Student: The target is a cystatin-B-like protein from Misgurnus anguillicaudatus: MASNWSSEKEATPEIQEICNRMKPFAEGSVGLTFSVFIAKQYIFQFNEDTHKMKYSIRVQGQDYYIHLEVAKSPVEELKFINCLLPRTADDPLPHF

The starting antibody Fv, with heavy (HC) and light (LC) chains each numbered sequentially, is: VH: EVQLQQSGAELVRPGASVKLSCTASGFSSNSRKIHWVKQRPEQGLEWIGRINLGDGSTRYAPKFQDKATITADTSSNTAYLQLSSLTSEDTAVYYCTRIEFEDFELPFYWGQGTTLTVSS VL: DIQMTQTTSSLSASLGDRVTISCRASQDIEGLLNWYQQKPDGTVKLLIYYAKKLSSGVPSRFSGSGSGTDYSLTISNLEQEDIATYFCQQTDKFPRTFGGGTKVEIK

The two are predicted to dock like this:
């Protein structure tokens, strides 16, 4: 099974901005407030036929890491999918 | 350096078949689709179809389903376009194209083109 | 199939002019449109993707606009190297389809 997920990349200011925009949705989904929410690494998947993007992002929180799952398309911009916590820095980013 | 290198010009007779090649190098993304495009001066650009080098799956424009067969050799990152029962309508320049995904960029790369001339 | 129409097949303009090339789709393609430049020697490169996003290495004098069914490519300050044929392509549905092209010449 060929995976079309990218290799792991270091977060950029653009990825941090995605995290900032999704933070309220992640907080709402788990009922927490994140005082630290710093993007560290990410992987992405692109579907050439549909133009849909998926981002799987490792976010550093105060006491643990968070895996943030975000979708994007040219039409829908950004959509929160899920967040997984608690994670460690060594937990692999999920393919979703 | 990203490159799509196409095979050389072909001069063939009507009724024959021809197989054109396109070899990809320097691509870093897992998107492994190679597309073929036909260009004639009065007909413009026409998308023929594409192959996924990863799983061999193909997709064709309906106009070309009985004319074209797209295959691949994944070990060499090469796609092939076979055209059958050649007529003067097949005289054209044929391009291959491929996408590269890096840092939210979506460039579509084009090969240099292969001229096919079908002549008695 | 989605038809892509570039009603102007050829235009002449002077160096320094602002040139606008139109492309119309037979149905809403939701901004999934590319612009390509083909030089006289046959080489083709991507200029614009997703209707408005400038491809890496393309001069900023090129820009794209439009939505729905109506799209355009603008060259803000025509230069000699911009003599080429410009094609739009929709990437919303299969088969991917191209406009007929617009050839830009210097007066």
């Amino acid at each position: 099974m060929a995976s079309n997920w990218s290799s792991e990349k270091e977060a950029t200011p653009e990825i941090q901005e995605i995290c900032n925009r999704m933070k309220p949705f992640a907080e709402g989904s788990v009922g927490l407030t994140f005082s630290v929410f710093i993007a560290k690494q990410y992987i992405f998947q692109f579907n050439e036929d549909t133009h849909k993007m998926k981002y799987s992002i490792r976010v550093q929180g105060q006491d643990y890491y968070i895996h943030l799952e975000v979708a994007k398309s040219p039409v829908e911009e950004l959509k929160f999918i899920n967040c997984l916590l608690p994670r460690t820095a060594d937990d692999p980013l999920p393919h979703f | 350096e990203v490159q799509l290198q196409q095979s050389g010009a072909e001069l063939v007779r009507p009724g024959a078949s021809v197989k054109l090649s396109c070899t990809a190098s320097g691509f870093s993304s897992n998107s492994r689709k190679i597309h073929w495009v036909k260009q004639r001066p009065e007909q413009g650009l026409e998308w023929i179809g594409r192959i996924n080098l990863g799983d061999g799956s193909t997709r064709y424009a309906p106009k070309f389903q009985d004319k074209a067969t797209i295959t691949a050799d994944t070990s060499s990152n090469t796609a092939y376009l076979q055209l059958s029962s050649l007529t003067s309508e097949d005289t054209a320049v044929y391009y291959c194209t491929r996408i590269e995904f890096e840092d939210f960029e979506l460039p579509f790369y084009w090969g240099q083109g292969t001229t096919l001339t079908v002549s008695s | 199939d989605i038809q892509m129409t570039q009603t102007t097949s050829s235009l002449s303009a002077s160096l320094g002019d602002r040139v606008t090339i139109s492309c119309r789709a037979s149905q809403d393609i939701e901004g999934l449109l590319n612009w390509y430049q083909q030089k006289p020697d046959g080489t083709v490169k991507l200029l614009i993707y997703y209707a408005k996003k400038l491809s890496s290495g393309v001069p900023s004098r090129f820009s794209g606009s439009g939505s729905g069914t109506d799209y355009s490519l603008t060259i803000s300050n025509l230069e000699q190297e911009d003599i080429a044929t410009y094609f739009c392509q929709q990437t919303d549905k299969f088969p991917r389809t191209f406009g007929g092209g617009t050839k830009v010449e210097i007066k």

Tutor: Every structure and binding effect here comes from computation, not experiment.

Student: What do HC K33Y and LC T91I do?

Tutor: They raise predicted affinity and become the running best. In CDR-H1, Y33 trades lysine's salt bridge to target D49 for packing and hydrogen bonds with the E48–D49 loop. In CDR-L3, I91 keeps the backbone hydrogen bond to target H51 and replaces threonine's other bond with packing. Either mutation could be responsible.

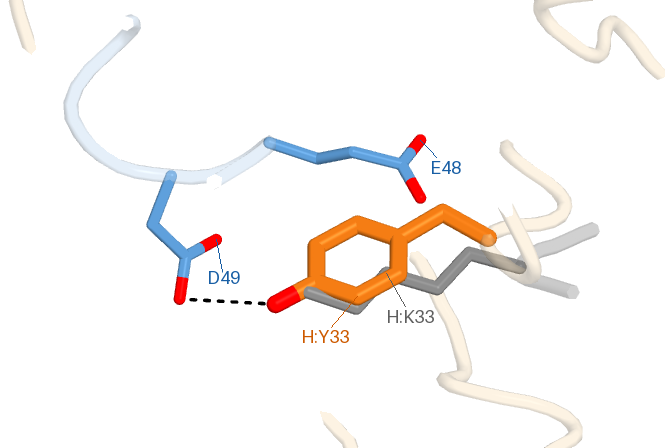
HC K33Y near target E48 and D49, with the old side chain gray, the new orange and the target's residues blue. Dashes in these pictures mark polar contacts in a single prediction; some don't hold up in repeat predictions, and the text doesn't count them.

Student: What about LC Y50R with LC R96L?

Tutor: This candidate is far less likely to bind, by the model. Y50 in CDR-L2 hydrogen-bonds to target H51 and packs against H51 and P74, while R96 in CDR-L3 bonds to the target's D49 backbone. With both replaced, no reliable binding arrangement emerges.

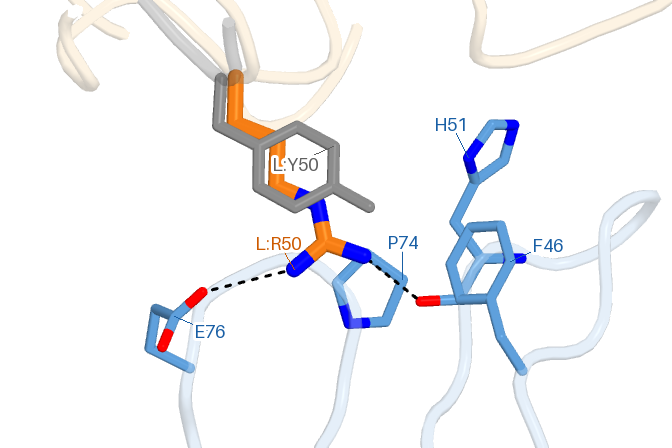
LC Y50R with target F46, H51 and P74.

Student: And LC Y50R with HC L106G?

Tutor: Predicted affinity decreases sharply. R50 reaches target P74 but loses H51, and glycine in CDR-H3 gives up leucine's contact with target F46. Both changes uncover rings, a plausible cost.

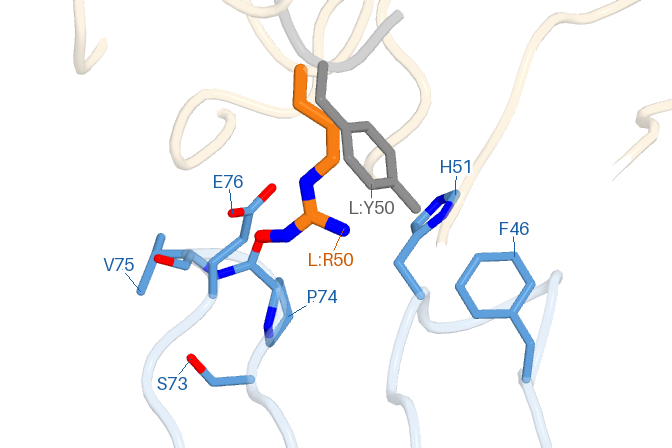
LC Y50R with target H51, P74 and V75.

Student: How do HC I99K and LC F94Q fare?

Tutor: They make a much poorer predicted binder. K99 in CDR-H3 lies against target F46, which isoleucine only grazed, possibly burying a charge. Q94 in CDR-L3 loses most of phenylalanine's contact with target D49.

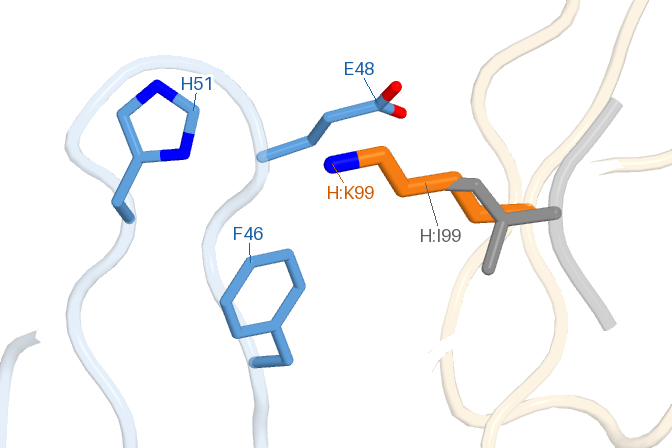
HC I99K with target F46, E48 and H51.

Student: What about HC N30T and S31N, in CDR-H1?

Tutor: Predicted affinity is essentially unchanged. Position 30 moves from target S6 and F44 to N4, bonding to its backbone, while position 31 stays peripheral. Contacts with target E48 reshuffle, and the running best stands.

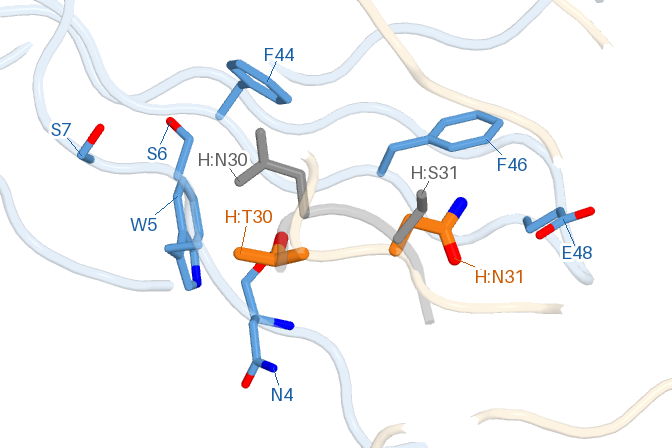
HC N30T and S31N with target N4, S6, F44 and E48.

Student: And HC Y33R with LC I91D?

Tutor: They are predicted to destabilize the complex greatly. R33 makes a salt bridge to target D49, but tyrosine's hydrogen bonds go, as does HC R50's bridge. D91 adds a hydrogen bond to target H51, yet may be costly to bury beside an acidic loop.

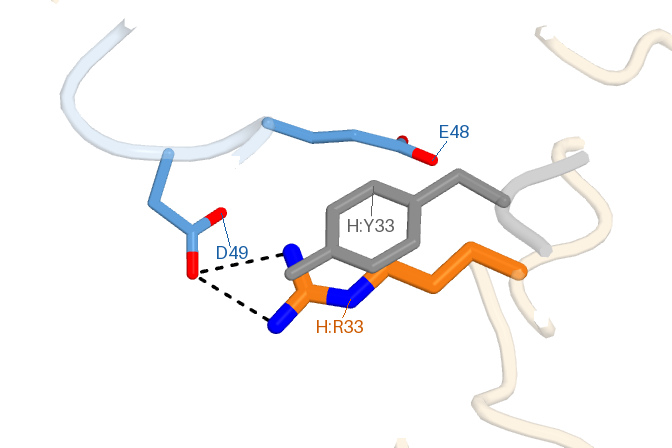
HC Y33R with target E48 and D49.

Student: What if HC Y33R comes with HC D103K?

Tutor: Predicted affinity is lower. R33 again bridges to target D49, and K103 in CDR-H3 loses aspartate's faint contact with target K9 and Y42. Neither candidate isolates R33, but both suggest that matching the loop's charge is not enough.

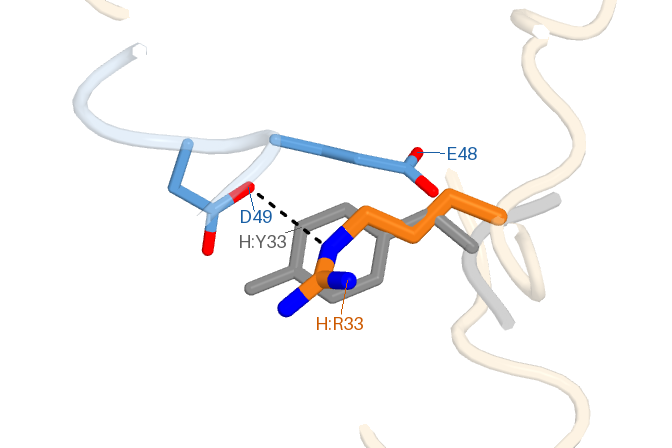
HC Y33R beside target E48 and D49.

Student: What do HC F101Y and LC L32I do?

Tutor: Predicted affinity holds steady. Y101 in CDR-H3 still covers target F44 and F46, though not M53, and I32 in CDR-L1 keeps leucine's contacts with target H51 and P74. Similar shapes seem tolerated.

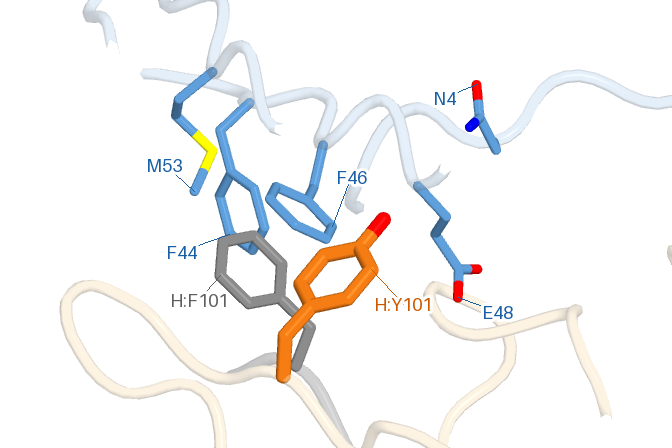
HC F101Y with target F44, F46 and M53.

Student: And HC S31D alone?

Tutor: It is about as likely to bind, by the model. Serine only brushed target E48, and aspartate puts a like charge nearby. Solvent may soften the repulsion at this edge.

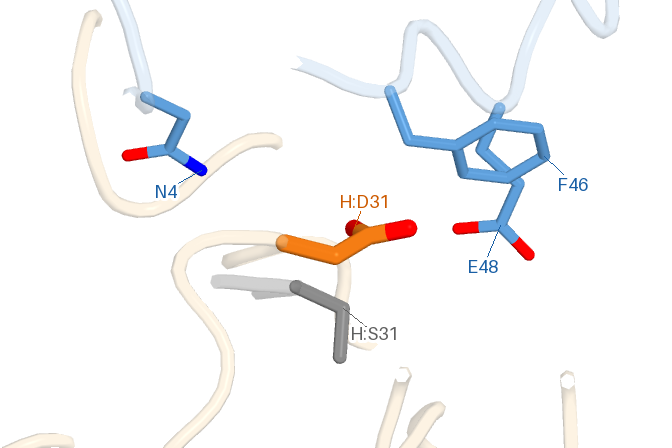
HC S31D with target N4, F46 and E48.

Student: What about HC F104I with LC I91F?

Tutor: This is a poorer predicted binder. F104 in CDR-H3 spans target E14 and I15 on the helix and Y55 on a strand, whereas isoleucine reaches only E14. F91 still touches target H51 but loses the backbone hydrogen bond. Either loss could matter.

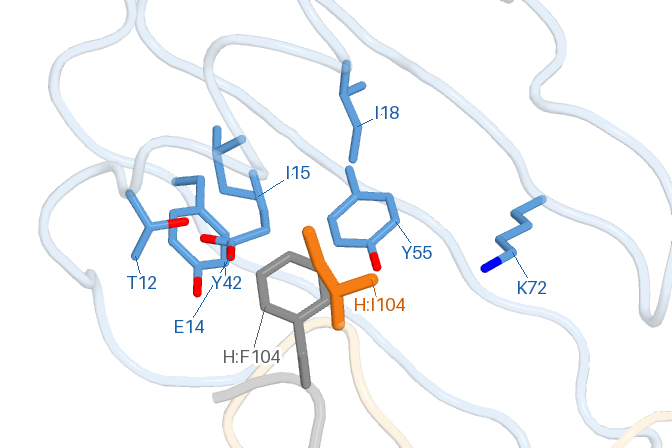
HC F104I with target E14, I15 and Y55.

Student: And HC R32H with LC L32V?

Tutor: Predicted affinity stays level. H32 in CDR-H1 keeps the backbone bond to target E48 and adds contact with N4. The smaller LC V32 still reaches target H51 and P74.

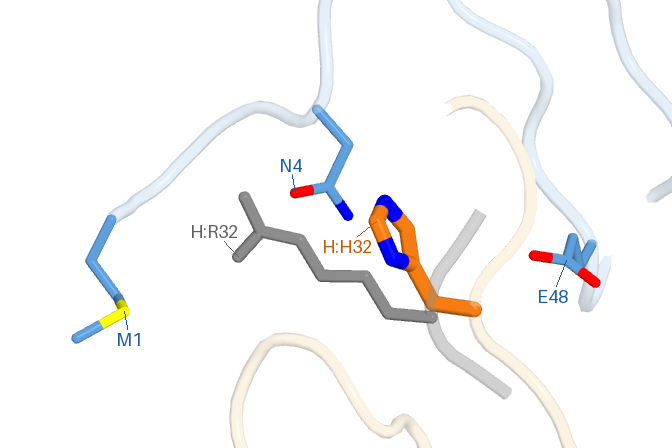
HC R32H with target N4 and E48.

Student: How do HC F101V and LC E30K fare?

Tutor: Predicted affinity increases, and both join the running best. V101 retains target F44 and F46 but loses M53, so a ring seems unnecessary. LC position 30, in CDR-L1, only skims target V75 with either charge, and HC R50 loses its bridge to target D49. These contacts do not explain the gain.

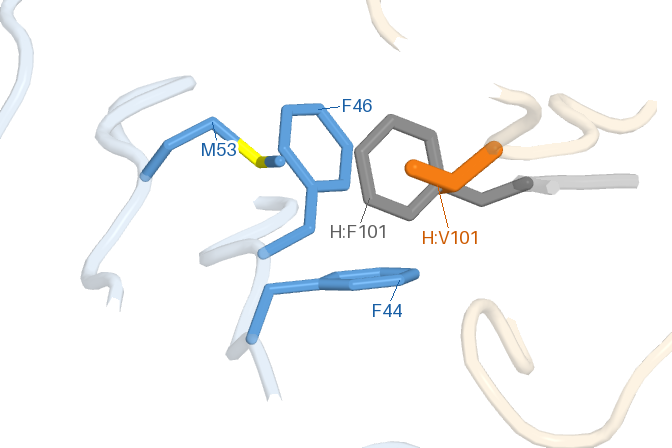
HC F101V with target F44, F46 and M53.

Student: What about HC V101R with LC R96K?

Tutor: Predicted affinity is far lower. R101 leaves target F44 and lays a charged side chain across nonpolar F46 and M53. K96 keeps its charge but loses the bonds to the target's E48 and D49 backbone, which probably need arginine's reach and multiple donors.

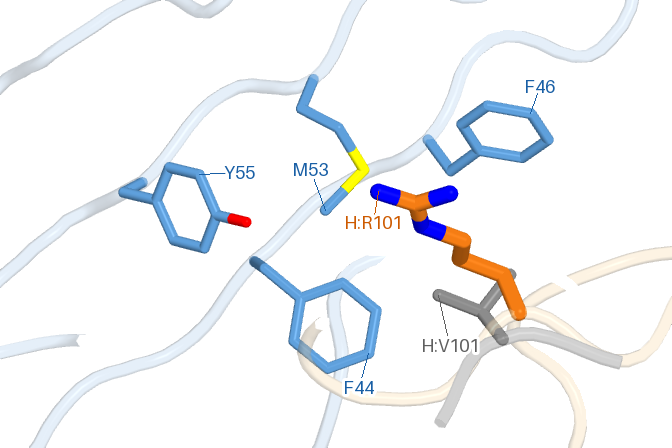
HC V101R with target F44, F46 and M53.

Student: And LC Y50L with LC K53Y, in CDR-L2?

Tutor: They are predicted to destabilize the complex severely. L50 keeps target P74 but loses H51. Y53 removes a like charge near target K72 but finds no lasting contact. Every candidate replacing Y50 has fared badly, though always with a second mutation.

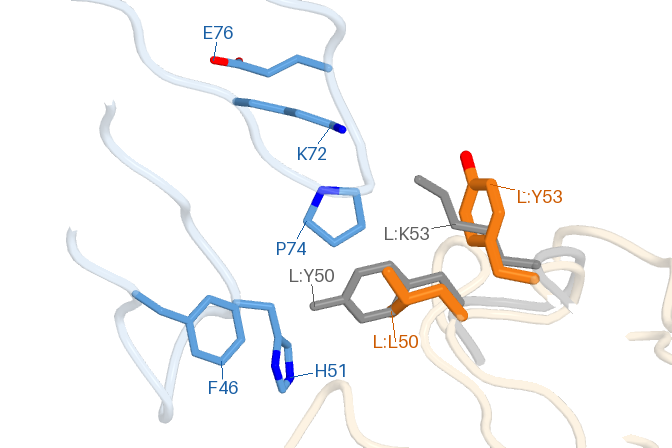
LC Y50L and K53Y with target H51, K72 and P74.

Student: What do HC I99D and F104K do?

Tutor: They give a far poorer predicted binder, with no dependable placement on the target. I99 rested against target F46, and F104 against E14, I15 and Y55. Charges probably suit these largely nonpolar contacts badly.

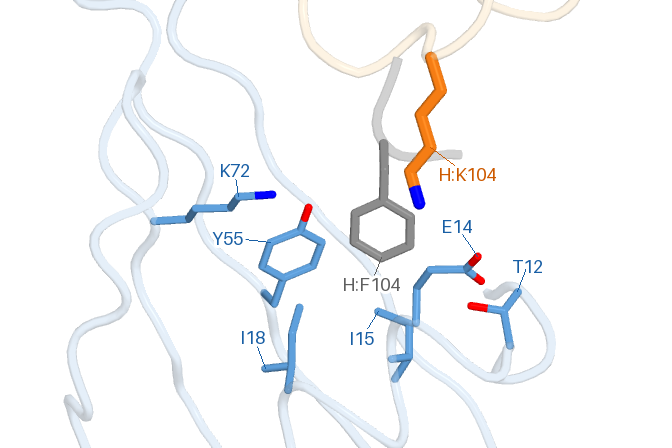
HC F104K, overlaid on the earlier design's pose, with target E14, I15 and Y55.

Student: And HC D103P with HC F108E, in CDR-H3?

Tutor: They are predicted to stabilize the complex and are carried forward. Where aspartate hardly reached target K9 and Y42, proline nestles against Y42 and F44, with a backbone hydrogen bond to Y55. It may also stiffen the loop. E108 gives up phenylalanine's contact with target H51, making proline the likelier, though unproven, contributor.

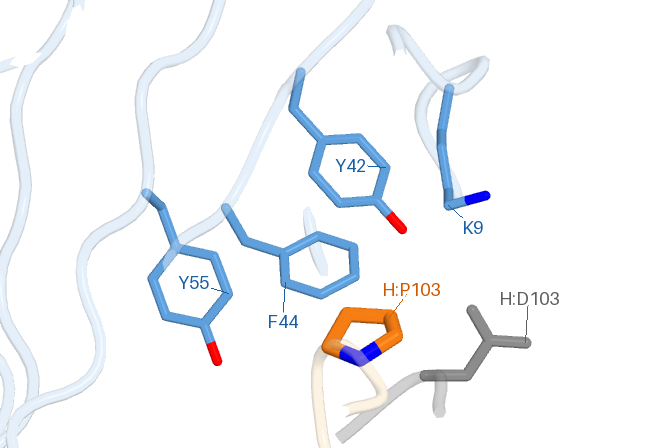
HC D103P with target K9, Y42, F44 and Y55.

Student: What about HC R50N, in CDR-H2?

Tutor: Predicted affinity barely moves. Asparagine drops the salt bridge to target D49, which the running best had regained, but HC R59 forms one instead, perhaps compensating.

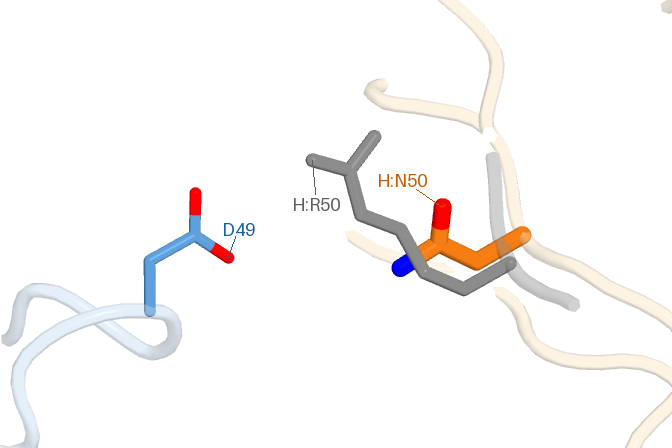
HC R50N with target D49.

Student: And HC R32I?

Tutor: It is a better predicted binder and becomes the running best. Isoleucine loses arginine's bond to the target's S3 backbone but stays against N4, while HC N30 gains contact with target W5. Since histidine brought no gain in an earlier pairing, a branched nonpolar shape may seat this region better.

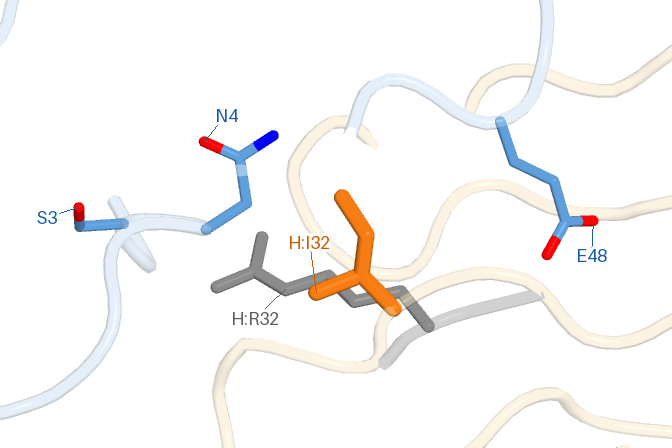
HC R32I with target S3, N4 and E48.

Student: Which design is best overall?

Tutor: That one, combining HC R32I, K33Y, F101V, D103P and F108E with LC E30K and T91I. Its modelled interface is confident, and its predicted affinity is far higher than at the start.

Its sequence is: VH: EVQLQQSGAELVRPGASVKLSCTASGFSSNSIYIHWVKQRPEQGLEWIGRINLGDGSTRYAPKFQDKATITADTSSNTAYLQLSSLTSEDTAVYYCTRIEVEPFELPEYWGQGTTLTVSS VL: DIQMTQTTSSLSASLGDRVTISCRASQDIKGLLNWYQQKPDGTVKLLIYYAKKLSSGVPSRFSGSGSGTDYSLTISNLEQEDIATYFCQQIDKFPRTFGGGTKVEIK

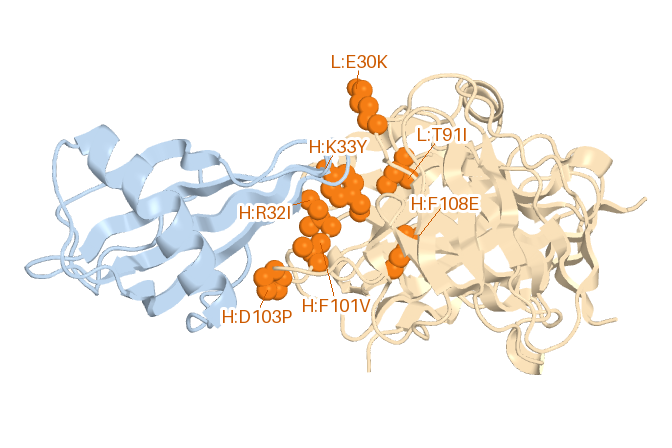
The final complex, with the target pale blue, the binder pale orange and side chains that differ from the start as orange spheres.

Student: What does this target want from a binder?

Tutor: The predictions favor nonpolar CDR-H3 side chains over the target's aromatic strands: proline at HC 103 against Y42 and F44, valine at 101 against F44 and F46, leucine at 106 against F46, and phenylalanine at 104 reaching Y55 and the helix.

Around target H51 and P74, they favor LC Y50 and an aliphatic residue at LC 32, with LC I91 against H51. The target's E48–D49 loop suits HC Y33, HC I99 and LC F94 for packing and LC R96 for backbone hydrogen bonds, while its N4 suits HC I32. HC 30, 31 and 50 tolerate the changes tried.

The predictions discourage charges at HC 99, 101 and 104 or LC 91, shrinking HC 104 or 106, replacing LC Y50 or R96, and trading HC Y33 for a salt bridge. Those warnings rest on paired mutations, so each position's share remains uncertain.